# Fitting a nanobody to Immunity protein 10

The site on Immunity protein 10 from Comamonadaceae poses a mixed chemical problem. Its strands and loops present aromatic rings and methionines among polar and charged groups. A binder has to cover the greasy parts while offering new partners to any polar groups it takes away from water.

Target sequence (possibly one domain of the protein): MRTQPNLTTRVLHAQCSASAYDACYEMAFVYCQDPAQRYCFSLTRYPERDEMELMVSDQVLTQVNDLDLSLDGSVLTARLDAGVADQLDGTGQYVIHLEASDEELQQLVLALEKIFEGKQGFKQVL

Starting binder, a 112-residue nanobody: EVQLVESGGGLVQAGGSLRLSCVASGITRPFRFMAWYRQPPGNERDWVATIFGSSTFYADSVKGRFTVSRDNAKNTLYLQMNSLEPEDTATYYCWDGSRNIWGQGTLVTVSS

Modelled complex:
Amino acid sequence: MRTQPNLTTRVLHAQCSASAYDACYEMAFVYCQDPAQRYCFSLTRYPERDEMELMVSDQVLTQVNDLDLSLDGSVLTARLDAGVADQLDGTGQYVIHLEASDEELQQLVLALEKIFEGKQGFKQVL
Amino acid sequence: EVQLVESGGGLVQAGGSLRLSCVASGITRPFRFMAWYRQPPGNERDWVATIFGSSTFYADSVKGRFTVSRDNAKNTLYLQMNSLEPEDTATYYCWDGSRNIWGQGTLVTVSS
Repeated sequence: MRTQPNLTTRVLHAQCSASAYDACYEMAFVYCQDPAQRYCFSLTRYPERDEMELMVSDQVLTQVNDLDLSLDGSVLTARLDAGVADQLDGTGQYVIHLEASDEELQQLVLALEKIFEGKQGFKQVL
Repeated sequence: EVQLVESGGGLVQAGGSLRLSCVASGITRPFRFMAWYRQPPGNERDWVATIFGSSTFYADSVKGRFTVSRDNAKNTLYLQMNSLEPEDTATYYCWDGSRNIWGQGTLVTVSS
């Protein structure tokens, strides 16, 4: 009988920066950092690429085609497939409490909409 | 093939300033994700500052005193360190977060 992947949830308290288009690097990104835990959660997407880059911890990354990600108020929740989690540090779910103003949350949504363009994984809970 | 070389460390009196540089060789595109770490004598490597895209982040212990910046034309990451304290004594490393490559470090000693 196959064990359920990763029952462990990592809770982060993070400052976040996001851009739907960083002209210097020609990318859309979301970068969240919890310095108390020395841990990051980041998504990057380049124009004309189908996959997004998921990076966690301080230096572990992989490419994914889609990701289960929801934003509820200022809480960002990500659920990773077991295969993706195994390629990283083994964490299967993230709950990220964002330290962000309303304007910063608006920029985050614009960035996520760009990153998930053509994908089904991002949902905003209204 | 990609290599990072730090420089600018040395001995400085408390209250003084230093500017560290990290020069990259063997790259074809500008750095987007870089950081400075430091390792105090006999201690673990601690995060100091991060630059990701246009955004900068700082450890609480250095906020307001240190500034990270980048010159993409020179493939160089900088750390401006002001109001130095003896607790800032460490070997400082630059790190390329996109490639997981470390420099060899530059020693900063702050005397009282």

Residues are numbered sequentially along each chain, with no antibody numbering scheme, and CDR1 to CDR3 are the nanobody's binding loops. All structures and outcomes here are computed rather than measured. Each candidate makes one change to the baseline, the best design so far.

## 1. P30L

Pro30, in the binder's CDR1, rests against the target's Tyr25. The P30L variant's predicted grip is tighter than before, and it becomes the baseline.

Leu30 makes a backbone hydrogen bond to Tyr25, while the binder's Phe31 loses one. New contacts form between the binder's Arg29 and Tyr25, its Phe52 and Met27, and its Phe57 and Ser17. Removing proline's ring probably lets the loop settle more comfortably.

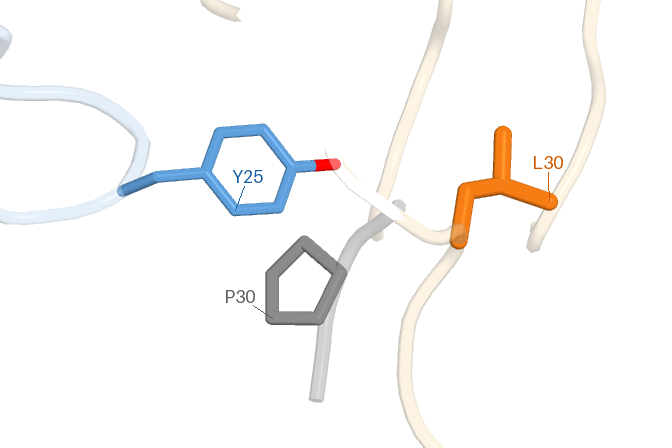
P30L beside the target's Tyr25, with the old side chain in gray, the new one in orange and target residues in blue. Dashes in these pictures mark polar contacts in a single prediction; the description keeps to bonds found in a majority of the models.

## 2. F57V

Phe57, in CDR2, spreads across the target's Gln15, Cys16, Ser17, Tyr31 and Gln33. The prediction is that F57V weakens binding.

Valine keeps only Gln15. The binder's Ser55 trades its hydrogen bond to Ser17 for contact with Phe29, and its Tyr58 gains a backbone hydrogen bond to Gln15. These adjustments apparently cannot replace a broad ring lying across the strands.

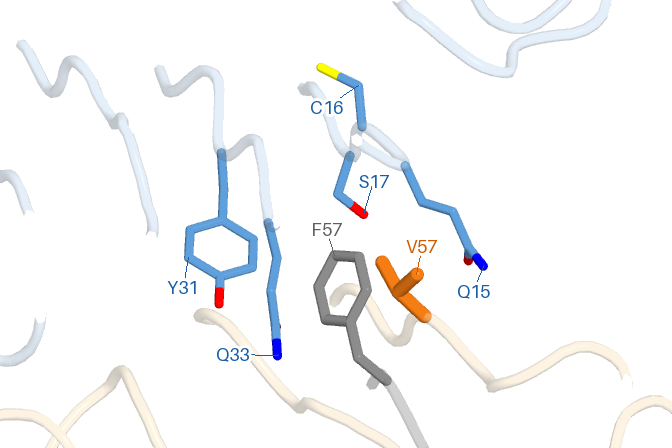
F57V with the target's Gln15, Cys16, Ser17, Tyr31 and Gln33.

## 3. R32P

Arg32, in CDR1, lies along the target's Tyr25, Met27 and Thr44, hydrogen-bonds to Tyr46 and forms a salt bridge with Glu53. With R32P installed, the nanobody is expected to be a far inferior binder.

The modelled complex has no reliable arrangement. Arginine offers both a long stem for packing and a charged tip, and losing these probably removes an anchor.

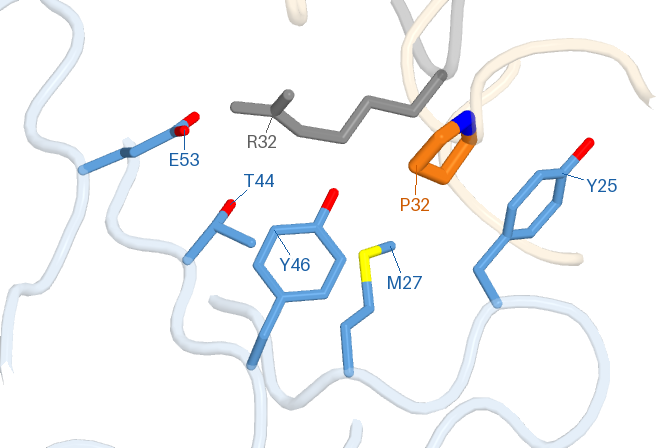
R32P with the target's Tyr25, Met27, Thr44, Tyr46 and Glu53.

## 4. F52L

Phe52, in CDR2, sits against the target's Met27, Phe29 and Tyr31. For complex formation, the computed consequence of F52L is a loss.

The variant cannot be placed with confidence. Leucine is also hydrophobic, so this patch of rings and sulfur may need the size and flat face of phenylalanine.

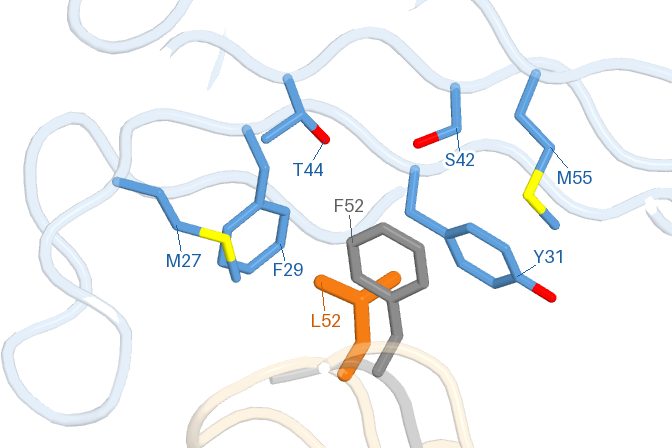
F52L among target residues including Met27, Phe29, Tyr31 and Met55.

## 5. R29K

The binder's Arg29, in CDR1, leans on the target's Tyr25. The R29K variant's modelled grip is about as tight as before, and the baseline stays.

Lys29 keeps that contact and hydrogen-bonds to the backbone of the target's Cys24. Both side chains are long and positively charged, which likely makes them interchangeable here.

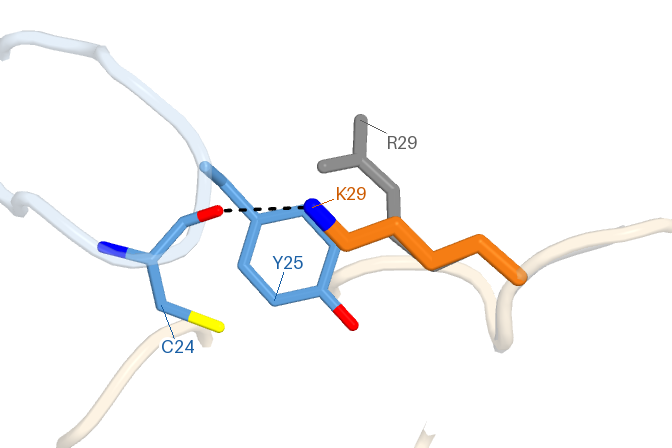
R29K beside the target's Cys24 and Tyr25.

## 6. L30G

The binder's Leu30 hydrogen-bonds through its backbone to the target's Tyr25. The calculation suggests that L30G greatly weakens binding.

No trustworthy placement emerges. Glycine has the same backbone bonding groups as leucine, so those alone are not enough. Both proline and leucine restrict the chain more than glycine does, and the loop may now be too floppy.

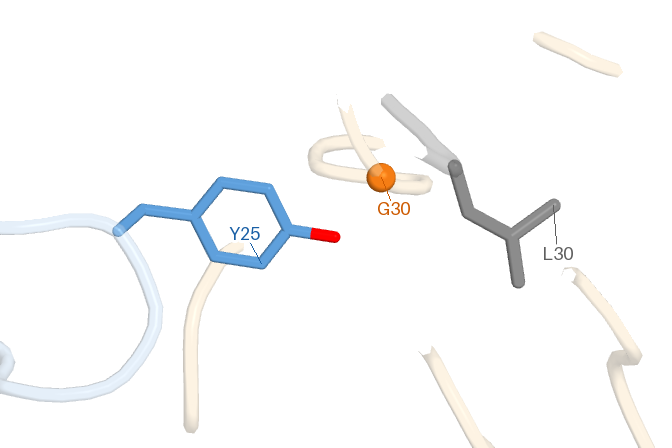
L30G near the target's Tyr25, with the variant laid onto the earlier design's pose.

## 7. S54N

Ser54, in CDR2, hydrogen-bonds to the target's Asp22 through both backbone and side chain. With S54N installed, the nanobody is predicted to be an inferior binder.

Asn54 retains only the backbone bond. Serine's short hydroxyl seems well placed for the carboxylate, whereas the longer amide may overshoot it.

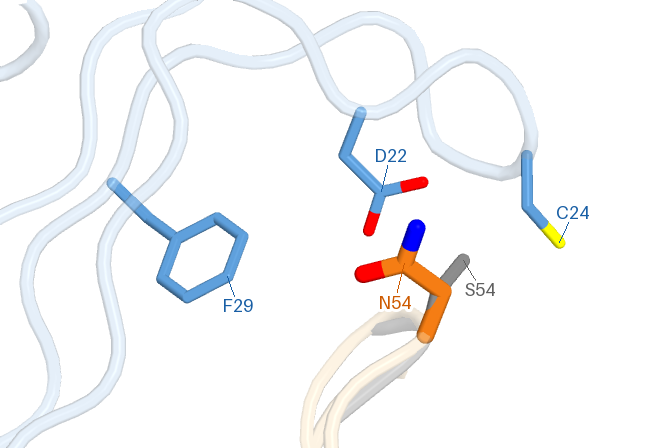
S54N with the target's Asp22, Cys24 and Phe29.

## 8. N100R

Asn100, in CDR3, touches and hydrogen-bonds to the target's Gln59. N100R makes essentially no difference to predicted complex formation, so it is not kept.

Arg100 bonds to the backbone of Gln59 instead. One polar contact replaces another, apparently an even trade.

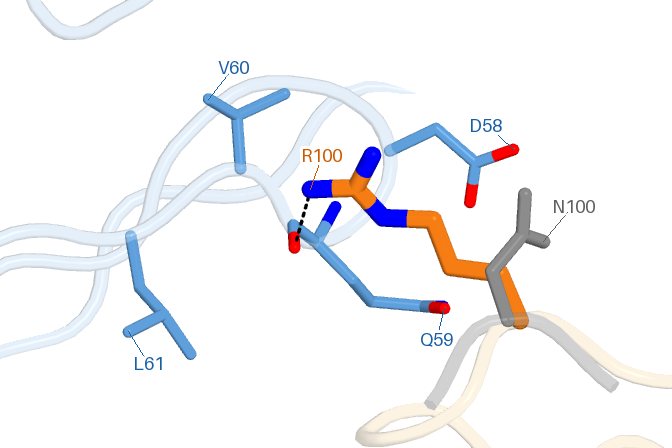
N100R beside the target's Asp58, Gln59, Val60 and Leu61.

## 9. G53D

Gly53, in CDR2, only grazes the target's Asp22, Tyr25 and Met27. The G53D variant's computed grip is far looser than before.

Its position on the target becomes uncertain. There may be no room for a side chain here, and a carboxylate near Asp22 could add repulsion.

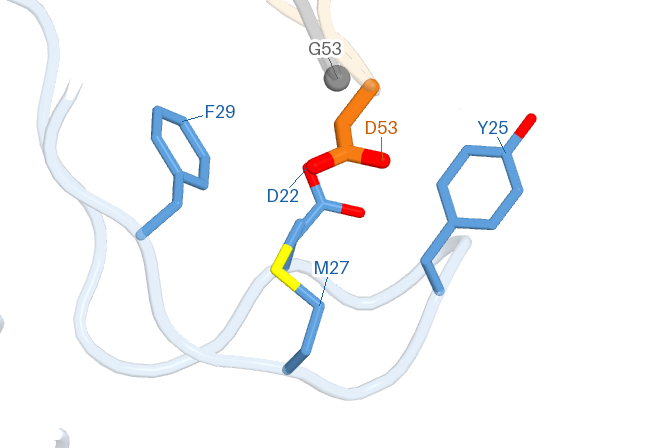
G53D with the target's Asp22, Tyr25, Met27 and Phe29.

## 10. G53K

This candidate puts a positive charge at the binder's Gly53, on the fringe of the target's Asp22, Tyr25 and Met27. The prediction is that G53K sharply weakens binding.

Again the model finds no convincing fit. Lysine could in principle pair with Asp22, so the failure of both charges points toward crowding or backbone shape.

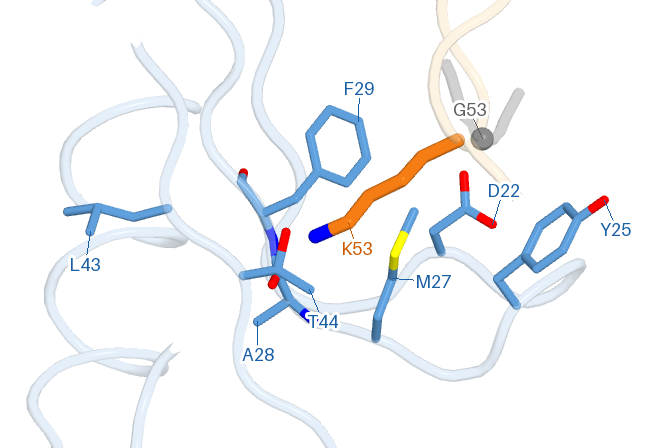
G53K, laid onto the earlier design's pose, among target residues including Asp22, Tyr25, Met27 and Phe29.

## 11. G53Y

Here an uncharged ring replaces the binder's Gly53, which brushes the target's Asp22, Tyr25 and Met27. With G53Y installed, the nanobody is expected to be a much poorer binder.

This complex is also poorly defined. Acidic, basic and aromatic replacements all fare badly, suggesting that glycine permits a close approach or a turn that other residues disfavor. Few contacts need not mean spare room.

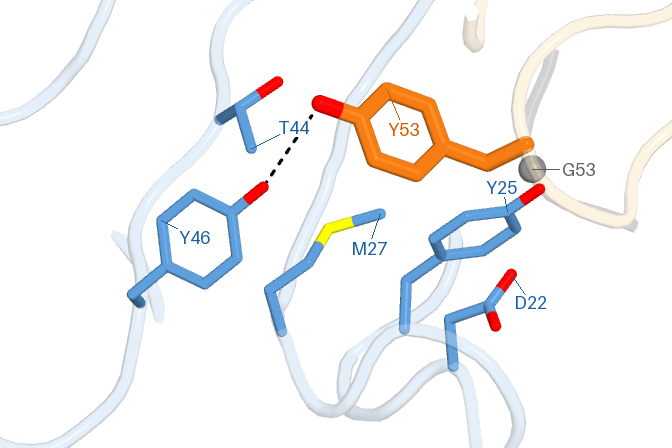
G53Y with the target's Asp22, Tyr25, Met27, Thr44 and Tyr46.

## 12. T50Y

Thr50, in CDR2, nestles against the target's Tyr31. The modelled consequence of T50Y for complex formation is a loss.

Tyr50 meets the target's Gln33 instead. The larger side chain probably cannot occupy threonine's place and must point elsewhere, giving up Tyr31.

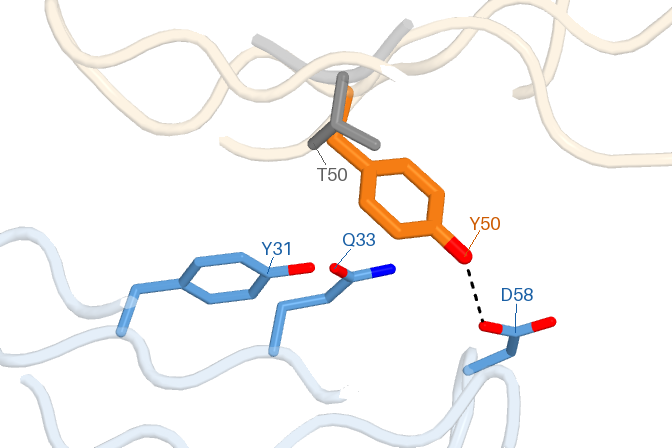
T50Y with the target's Tyr31, Gln33 and Asp58.

## 13. F57K

The binder's Phe57 covers the target's Gln15, Cys16, Ser17, Tyr31 and Gln33, and this change swaps it for lysine. The F57K variant's predicted grip is looser than before.

Lys57 hydrogen-bonds to the backbone of the target's Cys16 and forms a salt bridge with Glu104, but the broad packing disappears. As with valine, lost coverage is the likely cost. An exposed salt bridge competes with water and often repays little.

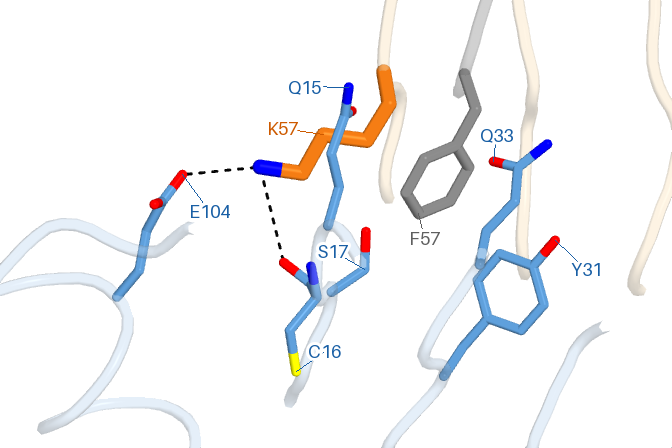
F57K with the target's Gln15, Cys16, Ser17, Tyr31, Gln33 and Glu104.

## 14. F33A

Phe33, in CDR1, presses against the target's Tyr31 and Met55. The calculation suggests that F33A greatly strengthens binding, and this candidate becomes the baseline.

Ala33 touches the target's Gln59. The binder's Phe52 now reaches Met55, its Phe31 meets Leu61, and its framework Tyr37 hydrogen-bonds to Asp58. Meanwhile Ser54 loses its backbone bond to the target's Asp22, and Phe57 leaves Ser17. The old ring may have acted as a wedge, keeping its neighbors from seating well despite making contacts of its own.

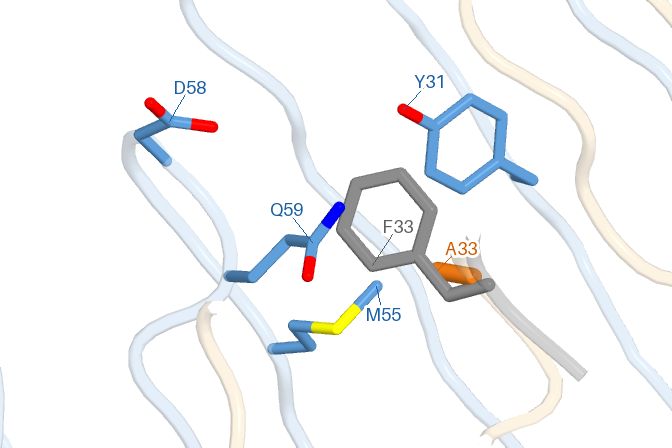
F33A with the target's Tyr31, Met55, Asp58 and Gln59.

## 15. R32P

In the new baseline, the binder's Arg32 lies against the target's Tyr25, Met27 and Thr44, hydrogen-bonds to Thr44 and Tyr46, and pairs with Glu53. With R32P installed beside Ala33, the nanobody is predicted to be a far inferior binder.

This time there is a structure to read. Pro32 still touches Tyr25 and Met27, but the polar contacts vanish, and the binder's Gly97 loses a backbone hydrogen bond to Gln59. Arginine's polar network likely matters in both backgrounds, though proline may also distort the loop.

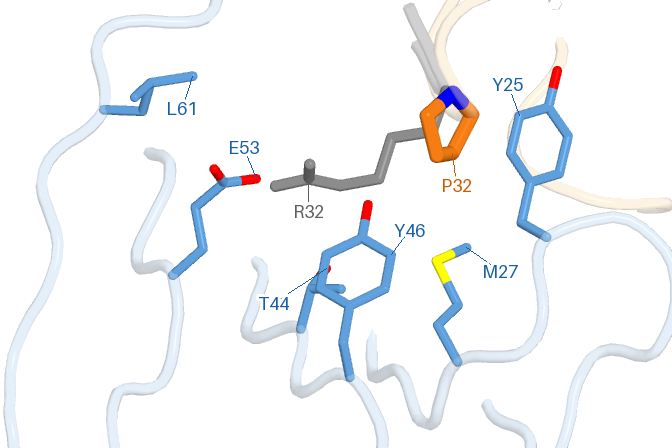
R32P in the Ala33 background, with the target's Tyr25, Met27, Thr44, Tyr46, Glu53 and Leu61.

## 16. R29I

The binder's Arg29 now rests on the target's Tyr25 and hydrogen-bonds to the backbone of Cys24. For complex formation, the computed consequence of R29I is a large loss.

Ile29 makes no lasting contact. The binder's Arg32 slips off Tyr25 and Met27, and its Phe31 leaves Leu61. In exchange, Ala33 gains contact with the target's Tyr31 and a backbone hydrogen bond to Gln59, and Thr50 meets Gln33. Since lysine was tolerated earlier, a long side chain with a hydrogen-bonding, positive tip probably holds this end of CDR1 in place.

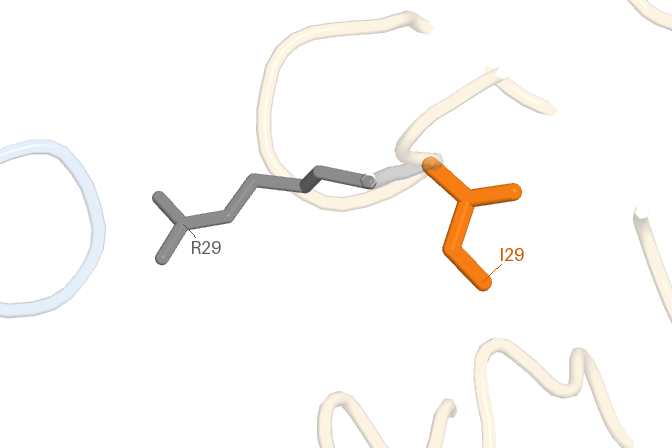
R29I with the old binder laid onto the new pose; no target residue is close enough to be drawn.

## 17. N100K

In the current baseline, the binder's Asn100 no longer has a steady partner on the target. The N100K variant's predicted grip is tighter than before, and it becomes the baseline.

Lys100 has no steady partner either. The binder's Trp95 gains a hydrogen bond to the backbone of the target's Asp58, while Tyr37 loses its bond to that residue. These contacts do not clearly explain the gain. Arginine here was neutral on an earlier baseline, so positive charge is no sure explanation.

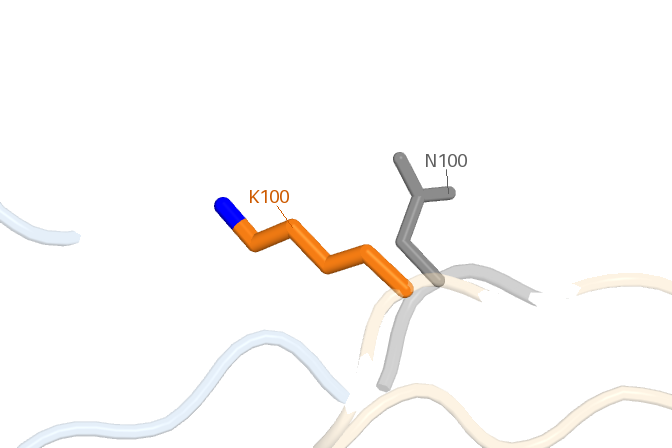
N100K, with no target residue close enough to be drawn.

## What this target wants from a binder

The best design carries P30L, F33A and N100K. Its predicted binding is far better than that of the start, and its interface is modelled with confidence.

Final sequence: EVQLVESGGGLVQAGGSLRLSCVASGITRLFRAMAWYRQPPGNERDWVATIFGSSTFYADSVKGRFTVSRDNAKNTLYLQMNSLEPEDTATYYCWDGSRKIWGQGTLVTVSS

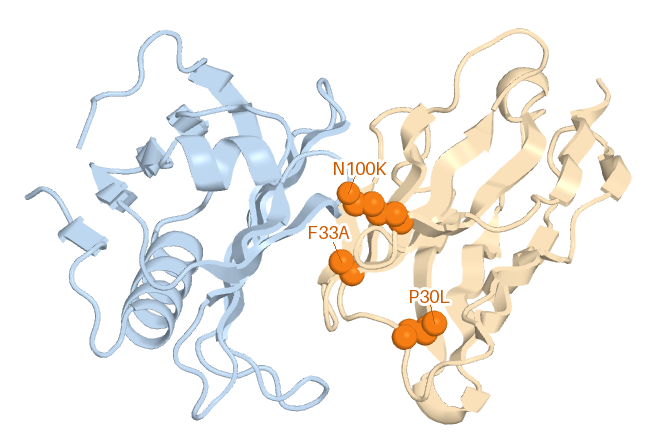
The whole final complex, with the target in pale blue, the binder in pale orange and the side chains that differ from the start as orange spheres.

In CDR1, the predictions favor Arg32, whose stem meets the target's Tyr25 and Met27 while its tip engages Thr44, Tyr46 and Glu53. They favor a long, positive side chain at binder position 29, leucine at 30 and a small alanine at 33, which ends up against the target's Met55.

In CDR2, they favor aromatic coverage of the strands: Phe52 over the target's Met27, Phe29, Tyr31 and Met55, and Phe57 over Gln15, Cys16, Tyr31 and Gln33. Around these rings the preferred residues are small, namely Thr50, Gly53 and Ser54. In CDR3, lysine is favored at 100 for unclear reasons.

Other modelled contacts remain untested. The binder's Asp46 pairs with Arg38, its Trp47 lies against Gln33, Pro35 and Arg38, and its Arg70 and Asn72 hydrogen-bond to Tyr25.

The predictions argue against isoleucine at binder position 29, glycine at 30, proline at 32, added bulk at 50, 53 or 54, and the non-aromatic replacements tried at 52 and 57. Above all, they favor side chains that fit their space and let their neighbors reach the target.